Scientist: The target is a DUF2007 domain-containing protein from Bacteroidota: MEKDWVCVFHSEQGFQAEIAREILENEEINCVVLNEHDSTFPSIGDLEIWVHQDFEVKATELLKDLIL

The starting design is a 93-residue minibinder: SPLEGLSPAEREQRLRDMKAARELMAIFRASLRRIREAVKKSPDTKVLNEIIAEFKELKKEYESPILKDFVDQMIENNIIAHNIRVLKKLAKQ

Structure prediction before any mutation:
């Protein structure tokens, strides 16, 4: 359904996904957080953050220091 | 199958731990916002250290090893978030 959305962040460390989401939302970039694992606990699993393709370059730059 | 094969008592404990984890996550999300606002004013660690102390006190309230590890990870990730915010602030100068 979200055909024009791209994944900009992927981590098995779910707390880092929450940091990434907070960074993006502070810059007013809408994002969707998907957990590819069926996990009992929040932020445990294989987490992905997706943004609209118009924001891919900006989101990637904002998140580069978290990835490293 | 996080509840599969559990006794009734084990299932109830797991459900209590899941509820506690969701509550802790809300506190963690709020701490990220507190760090963002604090770094806007100053790059020092005063607010970060207050948050760490708060999470250390929360950790004492839990017997569950998984919840204690959860809190330790939240402490570590608040430090990471602070450092990222300081870096972003310096990049805008």
């Amino acid at each position: 359904m979200e055909k024009d959305w791209v994944c900009v962040f992927h981590s098995e460390q779910g707390f880092q996904a929450e940091i990434a989401r907070e960074i993006l939302e502070n810059e007013e970039i809408n994002c969707v957080v998907l957990n590819e694992h069926d996990s009992t606990f929040p932020s445990i699993g294989d987490l992905e953050i997706w943004v609209h393709q118009d924001f891919e370059v900006k989101a990637t730059e904002l998140l580069k220091d978290l990835i490293l | 199958s996080p509840l599969e094969g559990l006794s009734p008592a084990e299932r109830e404990q797991r459900l209590r731990d899941m509820k506690a984890a969701r509550e802790l996550m809300a506190i963690f999300r709020a701490s990220l916002r507190r760090i963002r606002e604090a770094v806007k004013k100053s790059p020092d660690t005063k607010v970060l250290n207050e948050i760490i102390a708060e999470f250390k006190e929360l950790k004492k309230e839990y017997e569950s090893p998984i919840l204690k590890d959860f809190v330790d990870q939240m402490i570590e990730n608040n430090i990471i978030a602070h450092n990222i915010r300081v870096l972003k602030k310096l990049a805008k100068q």

How does it sit?

Colleague: Its first and third helices cover a target helix bearing F15, E18, I19 and E22, and reach a target loop at F41 and P42. Every structure and effect on binding here comes from computation, with none measured experimentally.

Scientist: What does R29E do to the binder?

Colleague: R29 forms a salt bridge with target E18, near target R21. The variant ranks far lower. It has no reliable pose, but the reversed charge probably repels E18.

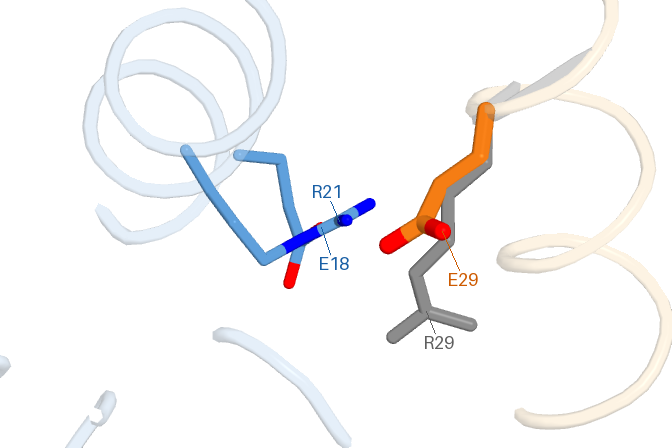
R29E overlaid on the earlier pose near target E18 and R21, with the old side chain gray, the new orange and target residues blue. Dashes in these pictures mark polar contacts in a single prediction; the description keeps to bonds found in a majority of the models.

Scientist: And R14Y+R85L?

Colleague: R14 touches target F41, and R85 pairs with target E22. This step is predicted to boost binding and becomes the working design. Y14 makes no lasting contact, while L85 rests on target I23 and N26. That packing may outweigh the lost salt bridge, though neither change is isolated.

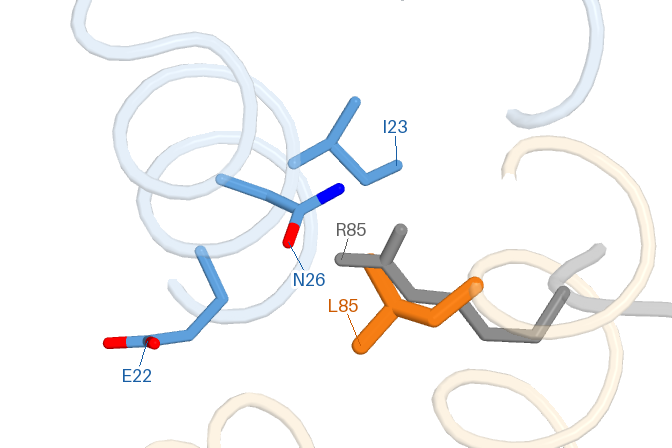
R85L beside target E22, I23 and N26.

Scientist: What about K88L?

Colleague: K88 touches target I23 and L62, hydrogen-bonds to the L62 backbone and pairs with D65. The rank is essentially unchanged, so lysine stays. Leucine retains only L62, suggesting the polar contacts add little overall.

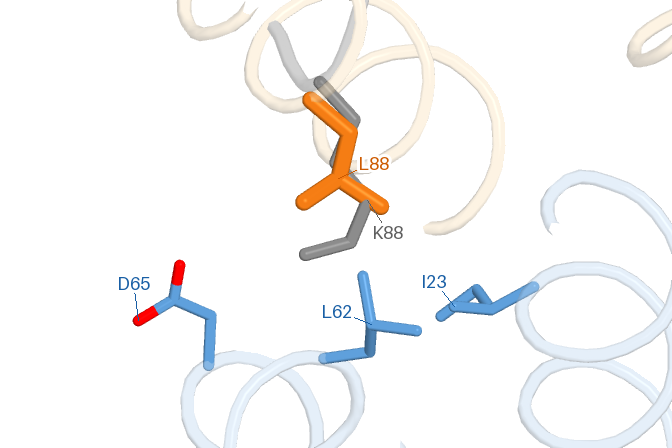
K88L beside target I23, L62 and D65.

Scientist: How does N77V+L85H fare?

Colleague: N77 lies against target F15 and I19, and L85 against I23 and N26. The pair is far less likely to bind, by the model. No dependable pose emerges. Branched valine may fit poorly, or histidine may spoil nonpolar packing.

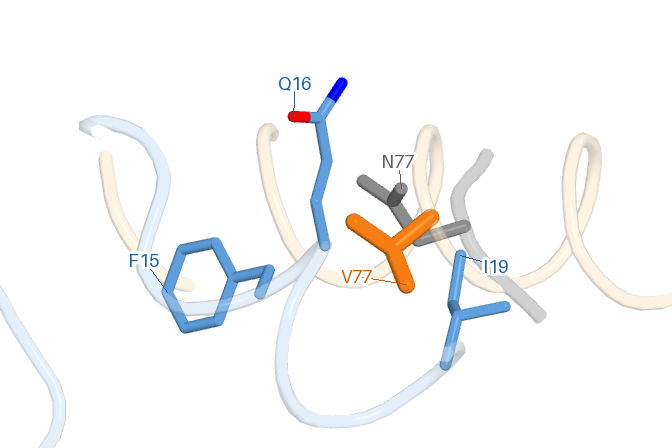
N77V near target F15, Q16 and I19.

Scientist: And A21G+N77G?

Colleague: A21 meets target F41 and P42, while N77 meets F15 and I19. This ranks lower. G21 only grazes P42, and G77 only grazes I19. Glycine probably costs both packing and helix stability.

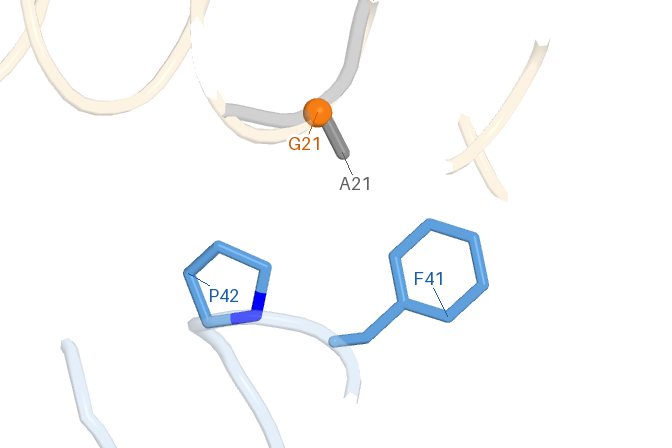
A21G beside target F41 and P42.

Scientist: What happens with M18R+F28M?

Colleague: M18 sits on target T40 and F41, and F28 on F15 and E18. The step is predicted to diminish binding sharply. Its placement is uncertain, but losing the ring against F15 could matter, as could adding charge beside F41.

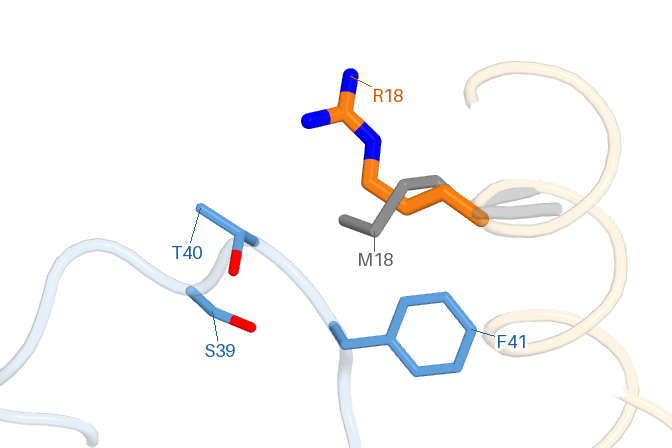
M18R near target S39, T40 and F41.

Scientist: And F70L+L85S?

Colleague: F70 spans target F15, F41, P42 and S43, while L85 covers I23 and N26. This is predicted to bind more weakly. L70 reaches only F15 and F41, and S85 has no stable partner, so both smaller side chains seem to leave surface uncovered.

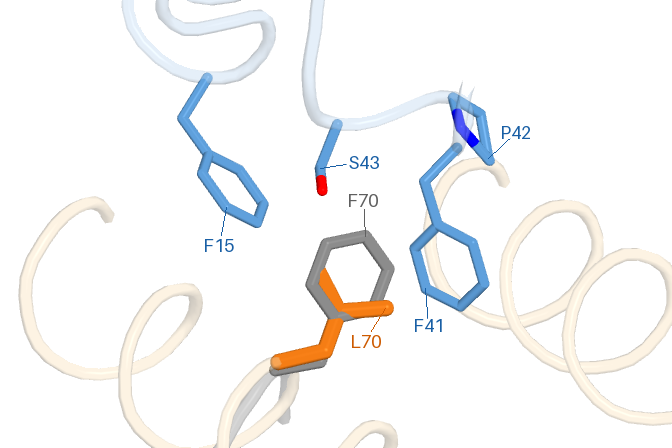
F70L among target F15, F41, P42 and S43.

Scientist: What about F55L?

Colleague: F55, on the binder's second helix, has no regular contact with the target. The change ranks higher and joins the working design. L55 also stays off the target, although binder R22 gains contact with target P42. The helices may settle differently, but the contacts offer no direct explanation.

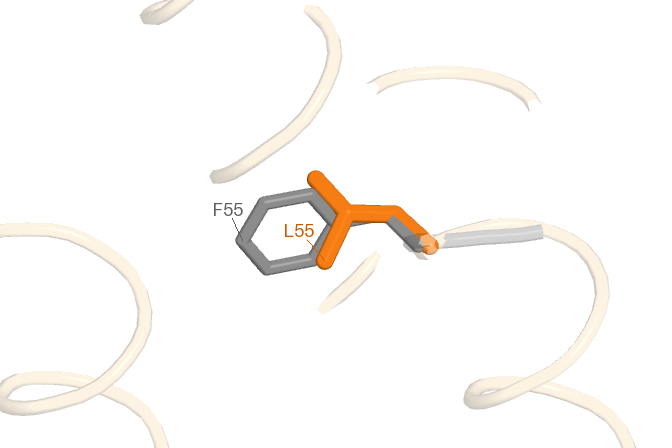
F55L, with no target residue close enough to draw.

Scientist: How about L32M+A81V?

Colleague: L32 lies across target E18, I19 and E22, and A81 touches I19. The pair ranks lower. Both keep their partners, but contacts elsewhere disappear, including binder I84 with target L66. The altered shapes may nudge the helices out of position.

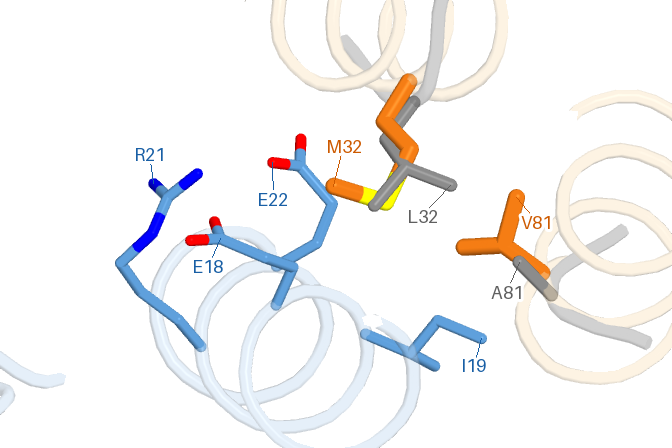
L32M+A81V near target E18, I19, R21 and E22.

Scientist: And A21M?

Colleague: A21 nestles against target F41 and P42. Methionine is predicted to diminish binding. It touches only P42, while binder I66 loses F41 and binder F70 loses P42. The longer side chain probably crowds the loop away.

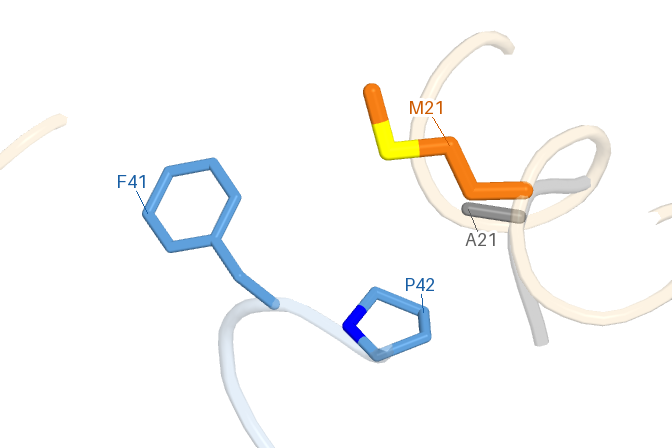
A21M beside target F41 and P42.

Scientist: What does L32H+K40M do?

Colleague: L32 covers target E18, I19 and E22, whereas K40 just brushes N26. The variant is predicted to bind far more weakly. There is no trustworthy pose, though polar histidine plausibly suits I19 poorly. K40M could contribute too.

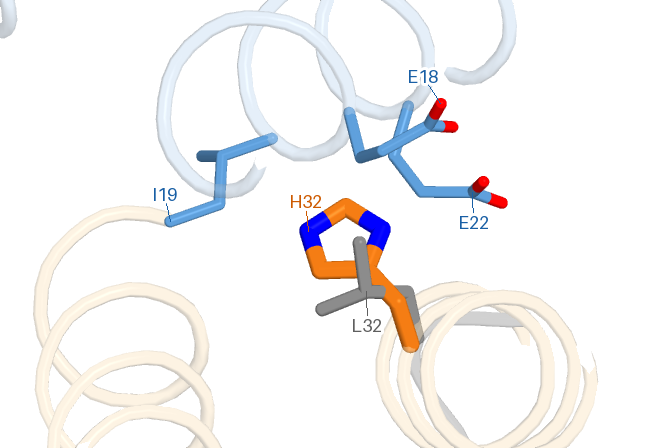
L32H overlaid on the earlier pose near target E18, I19 and E22.

Scientist: And P2S+F70V?

Colleague: P2, in a binder loop, has no consistent partner, while F70 touches target F15, P42 and S43. This ranks much lower. S2 skims target S39, and V70 reaches only F41. Valine seems too short to bridge the target's helix and loop.

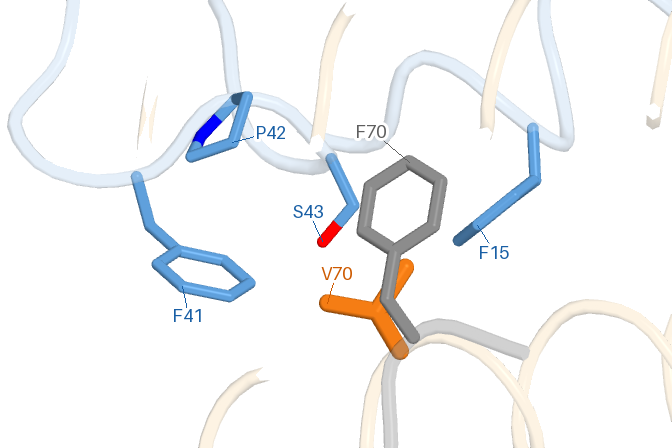
F70V among target F15, F41, P42 and S43.

Scientist: What about R36Y?

Colleague: R36 forms salt bridges with target E22 and E25 and touches N26. Tyrosine ranks about level and is not kept. It retains only N26 as other contacts shift, so those salt bridges appear dispensable.

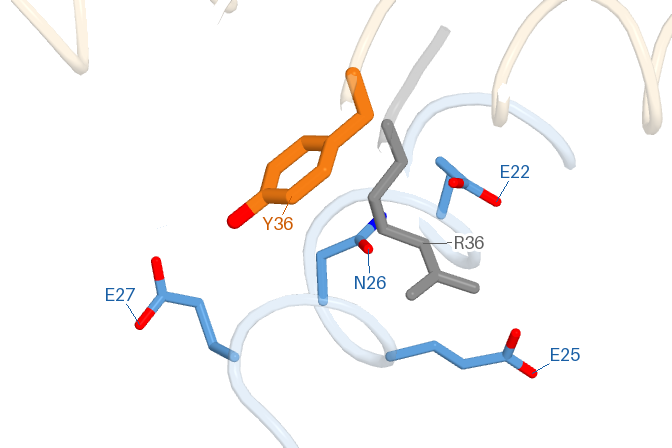
R36Y near target E22, E25, N26 and E27.

Scientist: How does I66L+N77V do?

Colleague: I66 leans on target F41, and N77 on F15 and I19. By the model, this is much less likely to bind. It finds no convincing placement. Both steps containing N77V fall steeply, which casts suspicion on valine without isolating it.

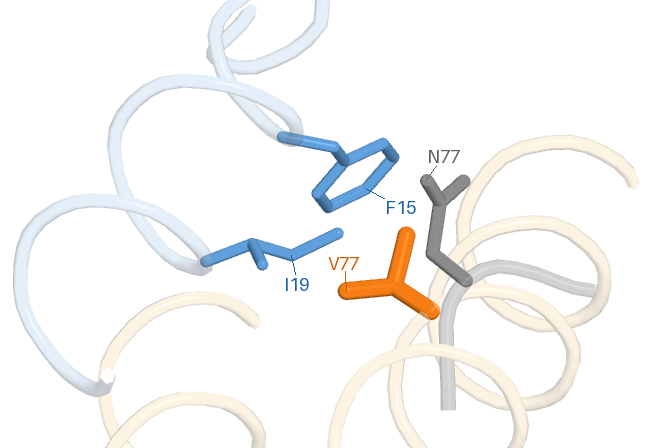
N77V beside target F15 and I19.

Scientist: And A81V+L85H?

Colleague: A81 meets target I19, and L85 meets I23 and N26. The pair is predicted to bind more weakly. V81 keeps I19, while H85 keeps N26 and trades I23 for a hydrogen bond to target E22. Binder L32 loses I19, perhaps because valine crowds it.

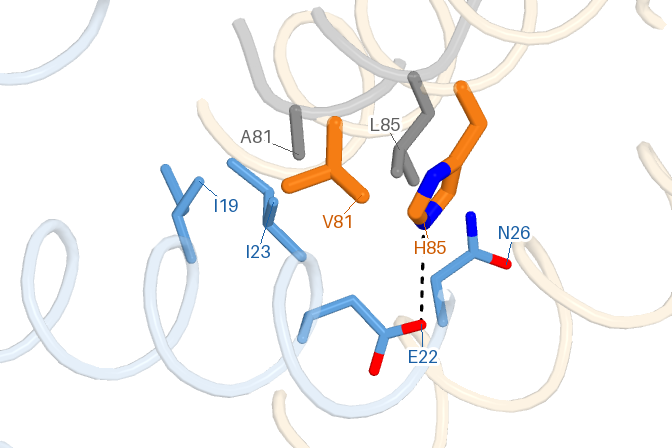
A81V+L85H near target I19, E22, I23 and N26.

Scientist: What about R36V+K88I?

Colleague: R36 pairs with target E22 and E25, while K88 touches I23 and L62 and bonds to the latter's backbone. The result is predicted to bind more tightly and becomes the working design. V36 rests on target E22 and N26, and I88 keeps I23 and L62. Binder F28 gains target I19, though binder I84 and L85 lose I23. Compact nonpolar packing may suit this end, but the credit cannot be divided.

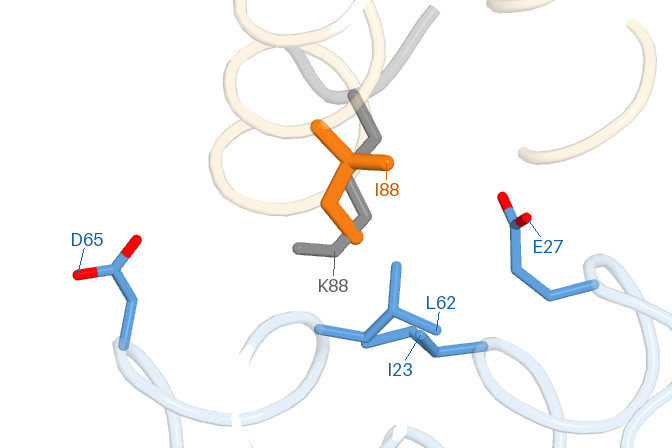
K88I near target I23, E27, L62 and D65.

Scientist: And M18R+K92G?

Colleague: M18 touches target F41, and K92 forms a salt bridge with E27. Predicted binding is about the same, so neither change is kept. R18 retains F41 and hydrogen-bonds to the target's S39 backbone, while G92 loses contact. The effects might cancel, but arginine looks tolerable, pointing toward F28M in the earlier pairing.

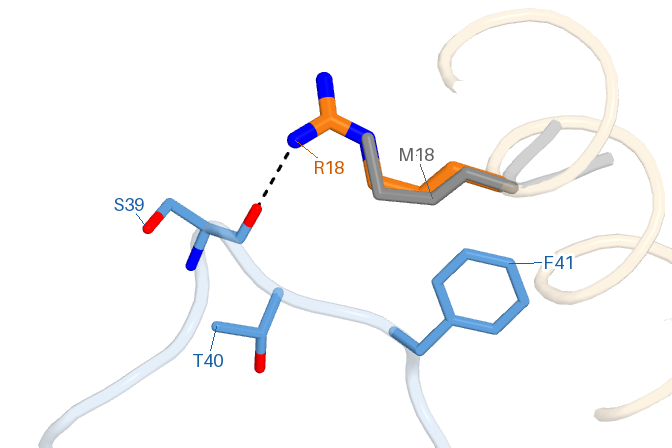
M18R beside target S39, T40 and F41.

Scientist: What does D17R+L32F do?

Colleague: D17 contacts target F41, and L32 contacts E18, I19 and E22. This step ranks far lower. R17 hardly reaches F41, F32 loses E18, and binder Y14 also loses F41. The bulky ring may disturb the fit, or arginine may unsettle the packing at the loop.

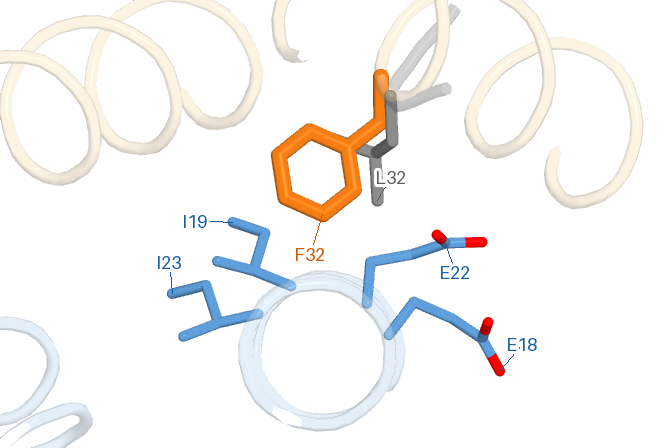
L32F near target E18, I19, E22 and I23.

Scientist: And R29Y+F70Y?

Colleague: R29 pairs with target E18, and F70 fits among F15, F41, P42 and S43. Together the changes are predicted to diminish binding greatly. With no credible pose the cause is uncertain, but one removes a favorable charge and the other may bury a hydroxyl.

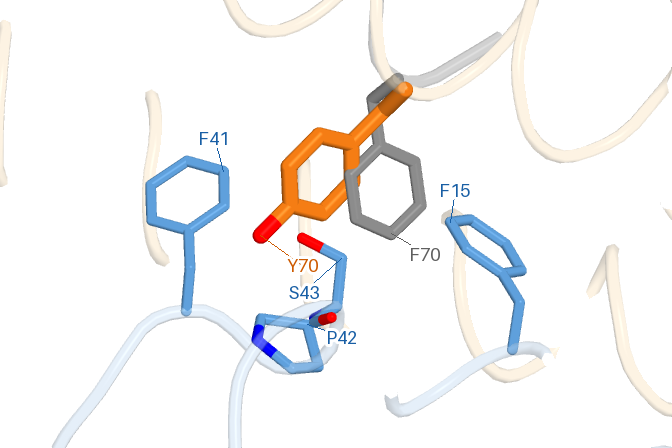
F70Y overlaid on the earlier pose near target F15, F41, P42 and S43.

Scientist: Which design ranks highest overall?

Colleague: The one carrying R14Y+R36V+F55L+R85L+K88I, which ranks far above the start and has a confidently predicted interface: SPLEGLSPAEREQYLRDMKAARELMAIFRASLRRIVEAVKKSPDTKVLNEIIAELKELKKEYESPILKDFVDQMIENNIIAHNILVLIKLAKQ

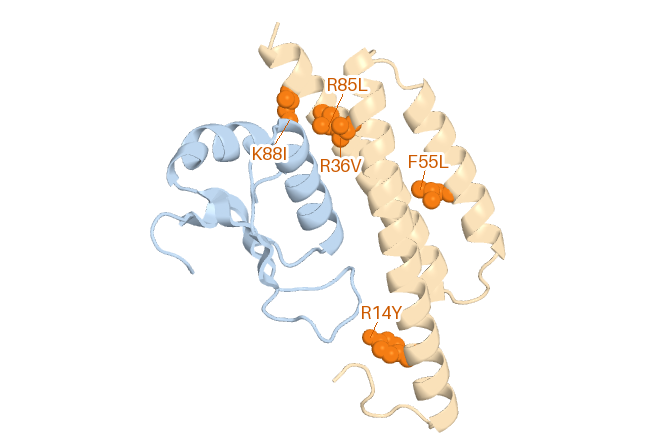
The final complex, with the target pale blue, the binder pale orange and side chains differing from the start as orange spheres.

Scientist: So what does this target want from a binder?

Colleague: The predictions favor close, largely nonpolar packing around target F15, I19, F41 and P42. On the binder, that means phenylalanine at 70 and probably 28, leucine at 32, small alanines at 21 and 81, and asparagine at 77, with positive R29 facing target E18. Toward target I23, N26 and L62, they favor aliphatic side chains at binder 36, 85 and 88, where salt bridges seem optional. Away from the interface, they prefer leucine at 55.

They argue against negative charge at 29, extra bulk at 21, 32 or 81, glycine or valine at 77, and a smaller or more polar residue at 70. Many of these preferences rest on paired changes, so they are less certain individually.